# A minibinder against a PhoU family transcriptional regulator from Methanobrevibacter

Target sequence, PhoU family transcriptional regulator: MARSDKTLEDILDVIFYDKPATQDEIAEKLEISRRYVTQLLKPLIEENIVKRAYVIDLNKYDEIYGSSNPIFNIKQHSAFFLIENMLSSMSEHVKEQVQMSFDAILNNDKKLAEQALKLDFTTNNMYEKVRSSVETIIDVDPHSKLSKILLFSEAAYNYERIGDYSGHIAKFVINEKSPVDDELLGILKKMHKYAQKSISYATDAFINGNIESRGNLKDTEEKIHETQQKAMNLIANQMVETSFEDIEMSNYYIYISRVVKSFERMGDISVEIMDLAAEFHKDIPRPTTPRSFREKI

Starting minibinder sequence: MTKEEKAQALLDMLNDLMDLLSDVHENRKQGGLSPELQAMADRIRAQFVEAMKVIGLTDEVLIKATFDRYVEEAGQK

Structure prediction before any mutation:
């Protein structure tokens, strides 16, 4: 591998895993010049493989304008919009992660499962970015009624938990030799569908204020539990007909039961996110920013 | 108890263990579980070993290795 190719791989690993804010941070971490980083990234930026985004440094903004500046109220509105976009992006990433883990188990695809596990590092980075952005907003105005912005940090934490449970599904595919039978796959397909709907209801409630759908989420969670029971009954019946002459079949049943439980946990965590959304919207009006404006950003 | 009832009891114990581990974030720490969680895990391990023997897996070394892997993976993050 050419030296520049290895250096480009290192740069892309830093971007993918470490969430650098600037090319200077990449250069410092790898102990190379900023100019060399820029040179290697240029073709990927031109092809829109690597993208730049504008981020407000709220601490530097506050240094210039201070809390006595009338623009502070406009900045608070923009800060909510920024955090909502970050949370929405995190939700979409987590849904992709869950989908990839399900596709991996559906197709017994270890390579896809390994890719799904790698997505969890991105989810962890997104959580940390939401958390640090929330802390920055609170530091700008510690007396603000923005204490509810902390609920975004708690929501991000719960999306990261869903990512962890997606990892359990991927680990089953990587670690266990026996593929899942078609009857159990059919049940898992239903559980996956309900988990995805649960995540979508919770995210829509947080971003768009649709907390009225809590009843629909609870109905979906009930379906997850019913489907879980069907899966567990099937697994138990299969165990009765199995010879446990070696450890492989015992591991299969232990870890496939964990896959089933992981989907159920995603539903439960989605209810927790819905309850945070309800708390966030209880005493705060819906954002004044139109949905179409947010979709363009 | 029938063999089916024993299999269901084992699956129920695994669900209880996963609920326990998911409620205690400290189980993610490198090198193991918190002392309180370890004591609970030890009690669940004893019940797990007994249930596995009842359904036909009698090699205690393999049973314990499987349980330890399950708990260790739950603590990894």
């Amino acid at each position: 591998m050419a030296r520049s190719d290895k250096t480009l791989e290192d740069i892309l690993d830093v971007i993918f895993y470490d969430k650098p804010a600037t090319q200077d941070e990449i250069a410092e971490k790898l102990e190379i010049s900023r100019r060399y980083v820029t040179q290697l990234l240029k073709p990927l930026i031109e092809e829109n493989i690597v993208k730049r985004a504008y981020v407000i440094d709220l601490n530097k903004y506050d240094e210039i304008y201070g809390s006595s500046n009338p623009i502070f109220n406009i900045k608070q509105h923009s800060a909510f919009f920024l955090i909502e976009n970050m949370l929405s992006s995190m939700s979409e990433h987590v849904k992709e992660q869950v989908q990839m883990s399900f596709d991996a188990i559906l197709n017994n695809d270890k390579k896809l499962a390994e890719q799904a596990l790698k997505l969890d590092f991105t989810t962890n980075n997104m959580y940390e970015k939401v958390r640090s952005s929330v802390e920055t907003i609170i530091d700008v105005d510690p007396h603000s009624k923005l204490s509810k912005i902390l609920l975004f940090s708690e929501a991000a934490y719960n999306y990261e938990r869903i990512g962890d449970y997606s990892g359990h599904i991927a680990k089953f595919v990587i670690n266990e030799k026996s593929p899942v039978d078609d009857e159990l796959l059919g049940i898992l397909k239903k559980m996956h569908k309900y988990a995805q709907k649960s995540i979508s209801y919770a995210t829509d409630a947080f971003i768009n204020g649709n907390i009225e759908s809590r009843g629909n989420l609870k109905d979906t969670e009930e379906k997850i539990h019913e489907t879980q029971q069907k899966a567990m009954n099937l697994i138990a019946n299969q165990m009765v007909e199995t010879s446990f002459e070696d450890i492989e079949m015992s591991n299969y049943y232990i870890y496939i039961s964990r896959v089933v439980k992981s989907f159920e946990r995603m539903g439960d965590i989605s209810v927790e996110i819905m309850d945070l959304a309800a708390e966030f919207h209880k005493d705060i009006p819906r954002p004044t920013t139109p949905r179409s404006f947010r979709e363009k950003i | 108890m029938t063999k089916e009832e024993k299999a269901q009891a084992l699956l129920d114990m695994l669900n209880d263990l996963m609920d326990l581990l998911s409620d205690v974030h400290e189980n993610r720490k490198q090198g193991g579980l918190s002392p309180e969680l370890q004591a609970m895990a030890d009690r669940i391990r004893a019940q797990f070993v007994e249930a596995m023997k009842v359904i036909g897996l009698t090699d205690e070394v393999l049973i314990k290795a499987t349980f330890d892997r399950y708990v260790e993976e739950a603590g990894q993050k």

Every structure, gain, loss and tie described here is a computational estimate, not a laboratory measurement.

## 1. Glu4→His + Arg69→Phe + Tyr70→Trp + Lys77→His

This candidate changes one residue in the binder's helix 1, two in helix 3 and one in the tail. It is a poorer predicted binder than the parent, here the starting design, which stays in place. Glu4 only rests against target Val240, while His4 hydrogen-bonds to target Asn233 and Asn237. Elsewhere, Arg69 gives up its salt bridge with target Glu176, though Phe69 still packs against Tyr255. Trp70 keeps Ile254 and Arg258 but loses Tyr255, and His77 loses the salt bridges Lys77 makes with Glu160 and Asp164. Losing positive charge beside target acids may be part of the cost, but four mutations came together and none can be singled out.

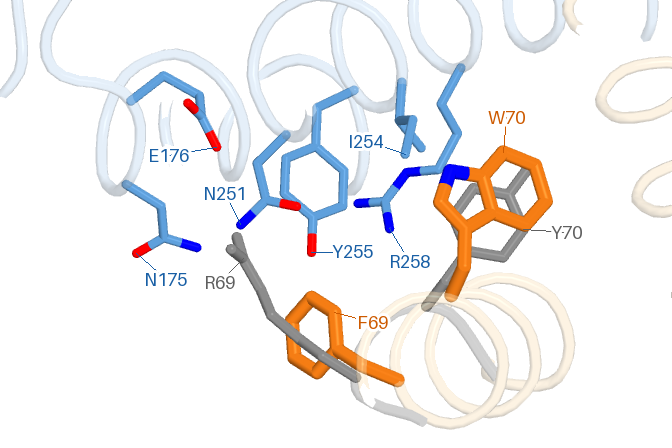
Close-up of Arg69→Phe and Tyr70→Trp, with the old side chains gray, the new ones orange and the target's residues blue, among them Glu176, Ile254, Tyr255 and Arg258. Each close-up shows one of several predicted models, with close polar atoms joined by dashes; the discussion ignores those that don't recur across predictions.

## 2. Glu4→Arg

With this single mutation in helix 1, predicted affinity rises, and the candidate becomes the new parent. Glu4 touches only target Val240. Arg4 keeps that contact, adds packing on Ala236, and hydrogen-bonds to Asn233 and Asn237. Nearby, the binder's Lys3 gains hydrogen bonds to the backbone of target Val240 and Thr242. A likely reason is that arginine is long and polar enough to serve the two asparagines while its carbon chain covers the small nonpolar residues.

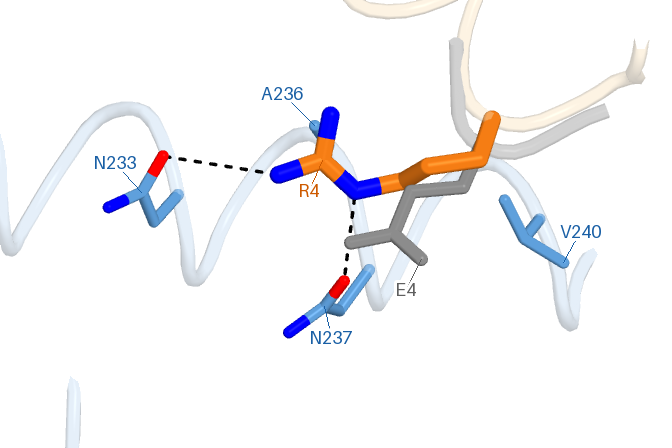
Close-up of Glu4→Arg beside target Asn233, Ala236, Asn237 and Val240.

## 3. Leu11→Ile

Here a helix 1 leucine becomes its branched isomer, and predicted binding is reduced; the parent stays. Leu11 sits on a greasy stretch of target helix formed by Met232, Ile235, Ala236 and Met239. Ile11 touches the same four residues, and the binder's Asn15 even gains packing on Lys261. The contacts therefore don't explain the drop. The two side chains are equal in size and polarity, so a difference in shape is the most that can be suspected.

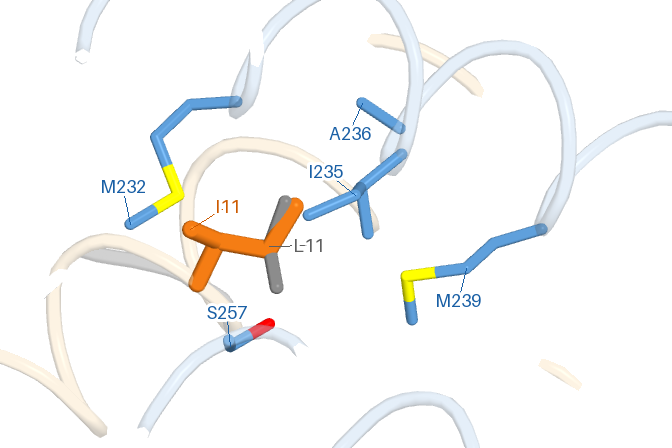
Close-up of Leu11→Ile beside target Met232, Ile235, Ala236 and Met239.

## 4. Met52→Phe

The mutation swaps a flexible side chain in helix 2 for an aromatic ring, and the result is a poorer predicted binder. The parent is kept. Met52 packs on target Ile254; Phe52 does too, and adds Ser250. The binder's Thr66 also regains a hydrogen bond to Asn251. On paper the interface has gained, so the contact list gives no reason for the loss. Perhaps the stiffer ring is harder to accommodate here.

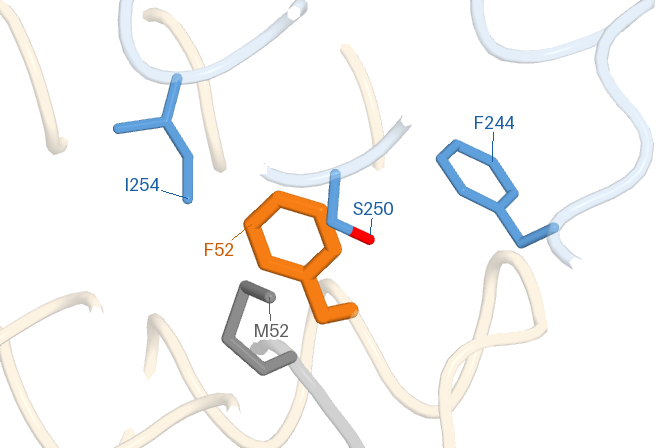
Close-up of Met52→Phe beside target Phe244, Ser250 and Ile254.

## 5. Glu26→Asp

Shortening this acid near the end of helix 1 leaves predicted affinity essentially unchanged, and the mutation is not carried forward. Glu26 has only a slight contact with target Tyr157, whereas Asp26 forms a hydrogen bond to it. The charge is the same in both, and one added polar contact at this spot seems too little to shift the prediction by itself.

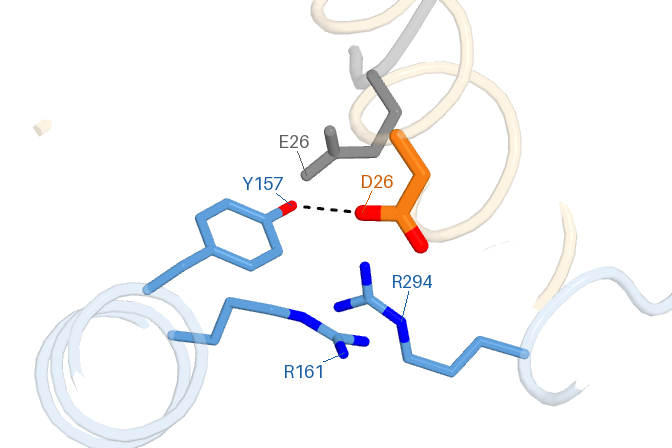
Close-up of Glu26→Asp beside target Tyr157 and Arg161.

## 6. Asp19→Phe + Ser22→Val + Arg69→Phe

Two polar residues of helix 1 and one of helix 3 turn hydrophobic together, and predicted affinity falls sharply. The parent stays. In the parent, Asp19 forms a salt bridge with target Lys261, Ser22 lightly touches Arg161 and Tyr165, and Arg69 pairs with Glu176 while packing on Tyr255. For the mutant, the model cannot place the binder reliably, so its new contacts can't be read. Removing charges that pair with the target plausibly hurts, but the three mutations aren't separated.

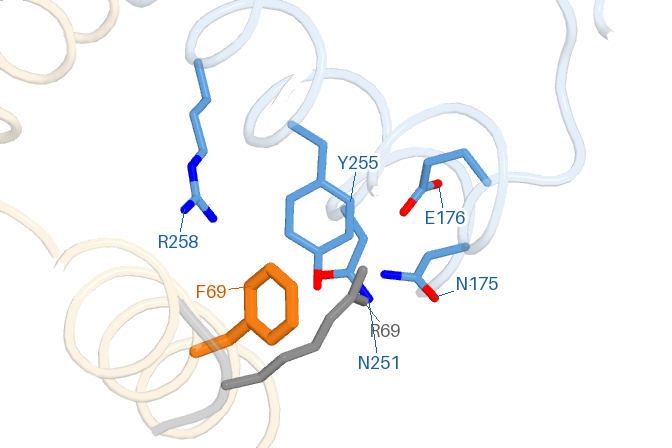
Close-up of Arg69→Phe beside target Asn175, Glu176, Asn251 and Tyr255.

## 7. Leu10→Met + Leu11→Met + Leu14→Val

This candidate reworks three neighboring leucines in helix 1 and is a far poorer predicted binder, so the parent holds. Met10 gains packing on target Met239, which Leu10 only grazes. Met11 keeps Met232, Ile235 and Ala236 but loses Met239. Val14 loses Ile254 and just brushes Ser257, as might be expected of a shorter side chain. The binder also shifts on the target, and Arg4 no longer packs on Ala236 and Val240. The separate share of each mutation is unknown.

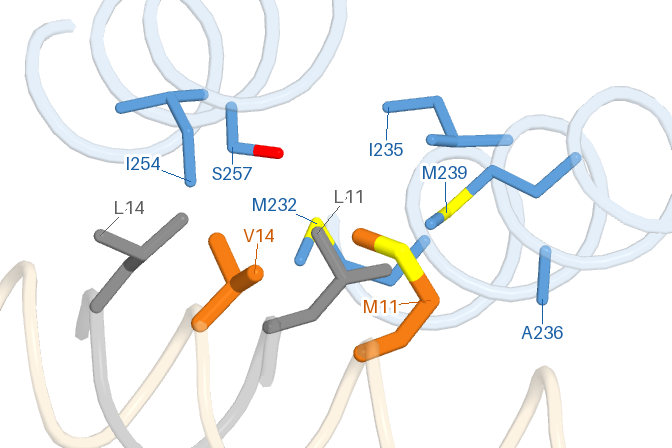
Close-up of Leu11→Met and Leu14→Val beside target Met232, Ile235, Met239 and Ile254.

## 8. Ala7→Trp

A very large side chain replaces a very small one in helix 1, and predicted binding is reduced. The parent remains. Ala7 nestles against target Ala236 and Met239. Trp7 keeps Met239 and reaches Phe244, but leaves Ala236. Some contacts appear elsewhere, yet Arg69 loses its salt bridge with Glu176, Tyr70 its backbone hydrogen bond to Tyr255, and Met52 its packing on Ile254. The likely problem is bulk, with the big ring disturbing contacts farther along the binder.

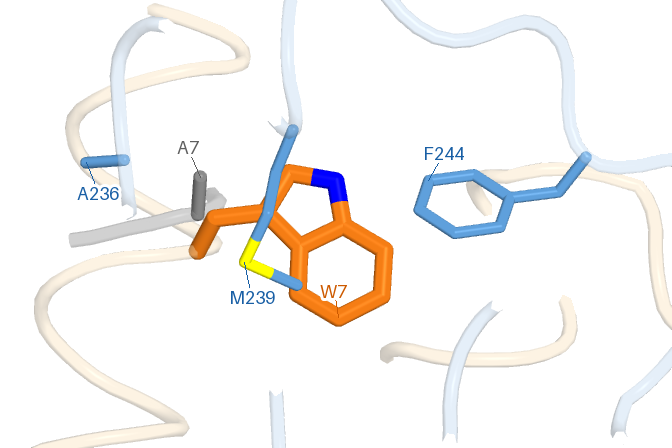
Close-up of Ala7→Trp beside target Ala236, Met239 and Phe244.

## 9. His25→Phe + Glu26→Asp + Glu50→Ala + Leu62→Ala

Two mutations fall near the end of helix 1, one in helix 2 and one in helix 3. Together they give a better predicted binder, which becomes the new parent. Phe25 lightly touches target Tyr157, where His25 has no steady contact. Asp26 now forms a salt bridge with Arg161, and its backbone hydrogen-bonds to Tyr157. Ala62 packs on Ile247, and position 50 stays free of the target. The Asp26–Arg161 charge pair is a plausible contributor, but Glu26→Asp alone made no difference earlier, and the credit can't be divided.

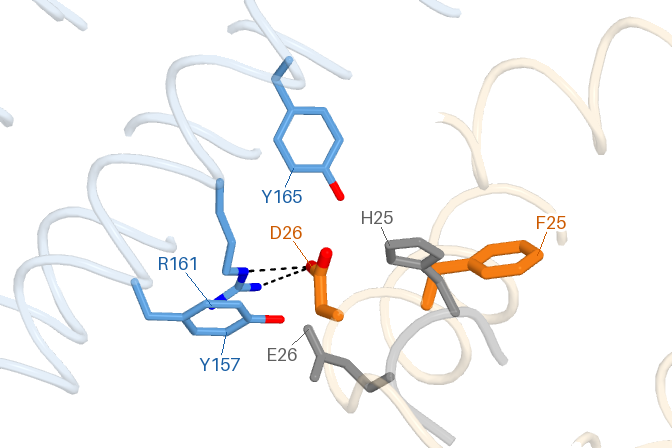
Close-up of His25→Phe and Glu26→Asp beside target Tyr157, Arg161 and Tyr165.

## 10. Thr66→Ala

Removing the hydroxyl from this helix 3 residue makes predicted affinity fall, and the parent stays. Thr66 hydrogen-bonds to target Asn251. Ala66 cannot do so through its side chain, though its backbone forms a hydrogen bond to Tyr255. At the other end of the interface, Asp26 loses packing on Arg161, and Arg28 loses its salt bridge with Glu160. The missing polar partner for Asn251 is the simplest explanation.

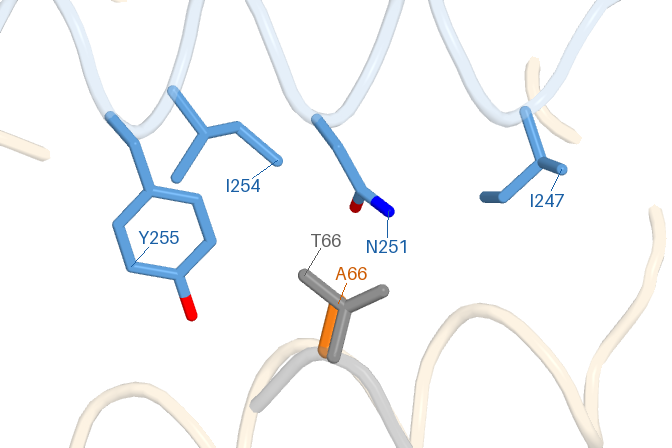
Close-up of Thr66→Ala beside target Ile247, Asn251, Ile254 and Tyr255.

## 11. Met52→Phe + Thr66→Ala + Gly75→Lys

Two mutations already seen return with a new lysine late in helix 3, and the trio is a poorer predicted binder than the parent, which is retained. Phe52 again packs on target Ser250 and Ile254. Ala66 trades the hydrogen bond to Asn251 for packing on Ile247. Lys75, like Gly75, has no steady target contact. The result agrees with the separate losses for Met52→Phe and Thr66→Ala, while any effect of Lys75 remains hidden.

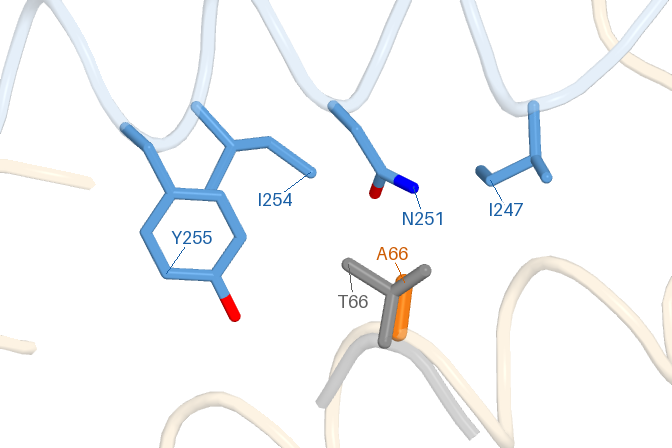
Close-up of Thr66→Ala beside target Ile247, Asn251, Ile254 and Tyr255.

## 12. Met52→Phe + Val61→Ala + Gly75→Lys

With Thr66 intact and Val61 trimmed instead, predicted binding is again reduced, and the parent stays. Phe52 packs on target Ile247 and Ile254, while positions 61 and 75 have no steady target contact before or after. The binder shifts: Lys3 loses its hydrogen bonds to the backbone of Val240 and Thr242, and Arg4 keeps only packing on Asn237 in place of a hydrogen bond. Those polar losses may contribute, but the mutations can't be told apart.

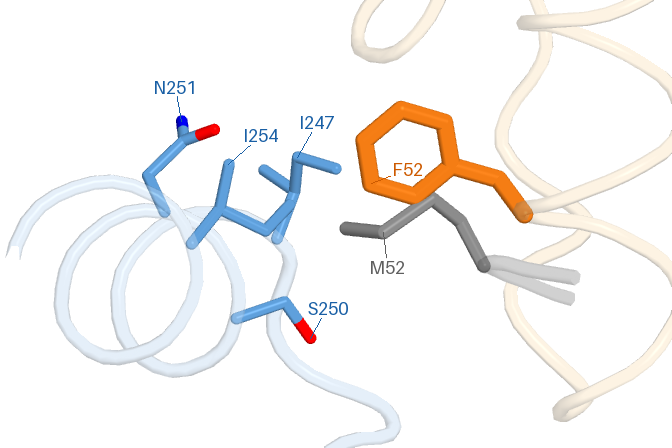
Close-up of Met52→Phe beside target Ile247, Ser250, Asn251 and Ile254.

## 13. Leu11→Val + Ile63→Leu + Lys64→Arg

One helix 1 mutation joins two in helix 3, and predicted affinity rises by a large margin. This candidate is the new parent. The binder settles into a shifted position, where Val11 packs on target Asn233 instead of Ile235, Ala236 and Met239. Leu10 now packs on Ala236, Leu63 gains Ile247, and Lys3 exchanges its backbone hydrogen bonds for a salt bridge with Glu241. Position 64 has no steady target contact. The new charge pair and greasy contacts may drive the gain, but no single mutation can claim it.

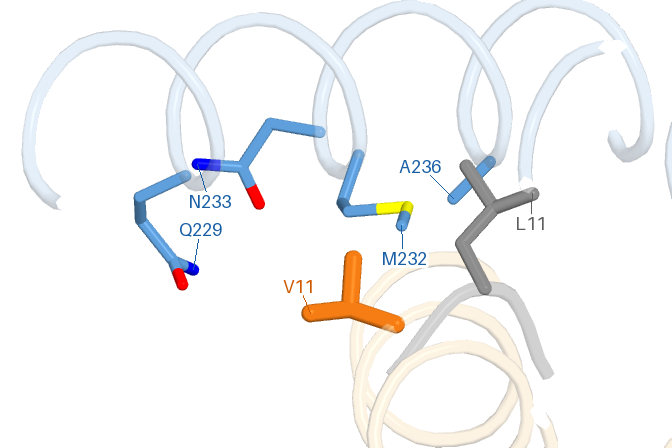
Close-up of Leu11→Val, with the old binder laid onto the new pose, beside target Met232, Asn233 and Ala236.

## 14. Leu10→Ala

Cutting this helix 1 side chain short makes a far poorer predicted binder, and the parent stays. Leu10 packs on target Ala236 and Met239; Ala10 barely reaches Met239. The binder shifts, losing Lys3's salt bridge with Glu241 and Val11's packing on Asn233, although Arg4 regains a hydrogen bond to Asn237. The lost hydrophobic bulk probably matters most, since this is the only mutation.

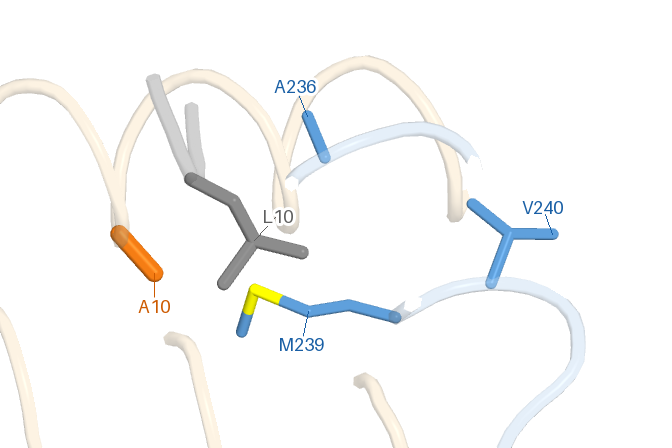
Close-up of Leu10→Ala beside target Ala236, Met239 and Val240.

## 15. Lys6→Val + Asp19→Tyr + Leu63→Ile

Two helix 1 mutations and one in helix 3 send predicted affinity down steeply, so the parent is unchanged. Tyr19 only grazes target Lys261, with which Asp19 forms a salt bridge. Ile63 has a weaker hold on Ile247 than Leu63, and Val6 loses a marginal contact with Val240. The binder shifts as well, breaking the Lys3–Glu241 salt bridge. Losing the negative charge opposite Lys261 is a reasonable suspect, though not an isolated one.

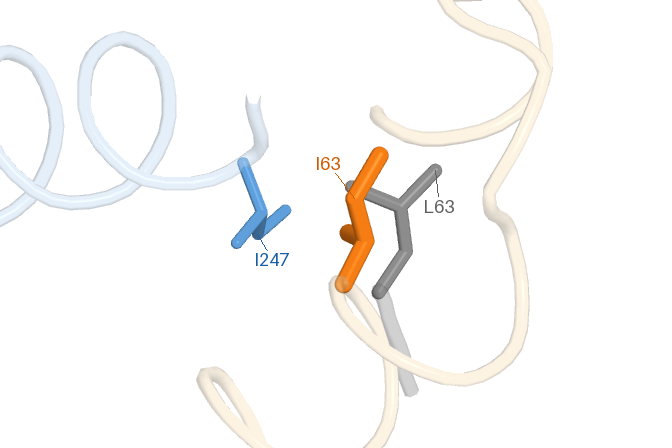
Close-up of Leu63→Ile, with the old binder laid onto the new pose, beside target Ile247.

## 16. Leu10→Arg + Phe25→His + Glu73→Lys

This candidate puts charge into a greasy site, reverses the aromatic change at position 25 and flips the charge at position 73. It is a much poorer predicted binder, and the parent stands. Leu10's packing on target Ala236 and Met239 gives way to a hydrogen bond from Arg10 to the backbone of Phe244. His25 loses Asp164, Tyr165 and His168, and Lys73 loses the hydrogen bond to Tyr255. The modelled binding pose is different altogether. Charge among nonpolar residues probably suits position 10 badly, but the three effects remain entangled.

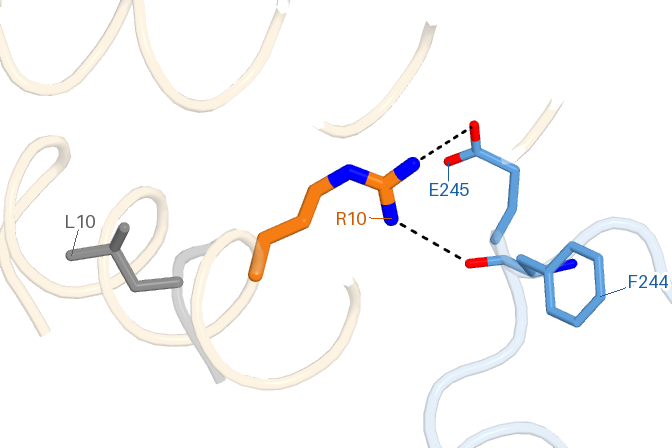
Close-up of Leu10→Arg, with the old binder laid onto the new pose, beside target Phe244 and Glu245.

## The best design and what this target wants

The overall best is candidate 13, a far better predicted binder than the starting design.

Final minibinder sequence: MTKREKAQALVDMLNDLMDLLSDVFDNRKQGGLSPELQAMADRIRAQFVAAMKVIGLTDEVALRATFDRYVEEAGQK

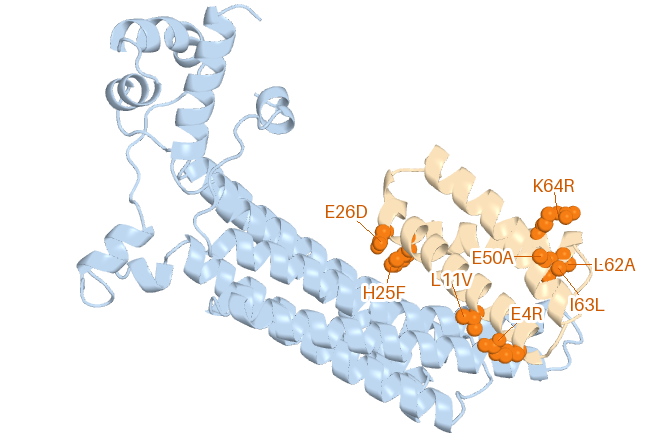
The whole final complex, with the target pale blue, the binder pale orange and the side chains that differ from the start shown as orange spheres.

The predictions favor a hydrophobic strip along binder helix 1, set against target Met232, Ile235, Ala236 and Met239. Position 10 needs a leucine-sized nonpolar side chain: alanine alone is costly, and arginine appears in a failing combination. Position 7 favors alanine over tryptophan. Position 11 is subtler, since isoleucine alone does worse, while valine belongs to the best combination and its shifted pose.

Around that strip, the predictions favor matched polarity. Arginine at position 4 suits Asn233 and Asn237, and threonine at 66 is preferred to alanine. An acid at 19 facing Lys261 looks valuable, as both hydrophobic or aromatic replacements accompany large losses, though always in company. Keeping arginine at 69 is supported in the same guarded way. Phenylalanine at 25, aspartate at 26 and leucine at 63 appear in improved combinations, so their individual worth is unsettled.

What the predictions advise against is phenylalanine at 52, worse alone and in both combinations, along with oversized side chains at tight sites and the loss of charges that pair with the target. Added contacts are no guarantee: several candidates gain some and still score as poorer predicted binders.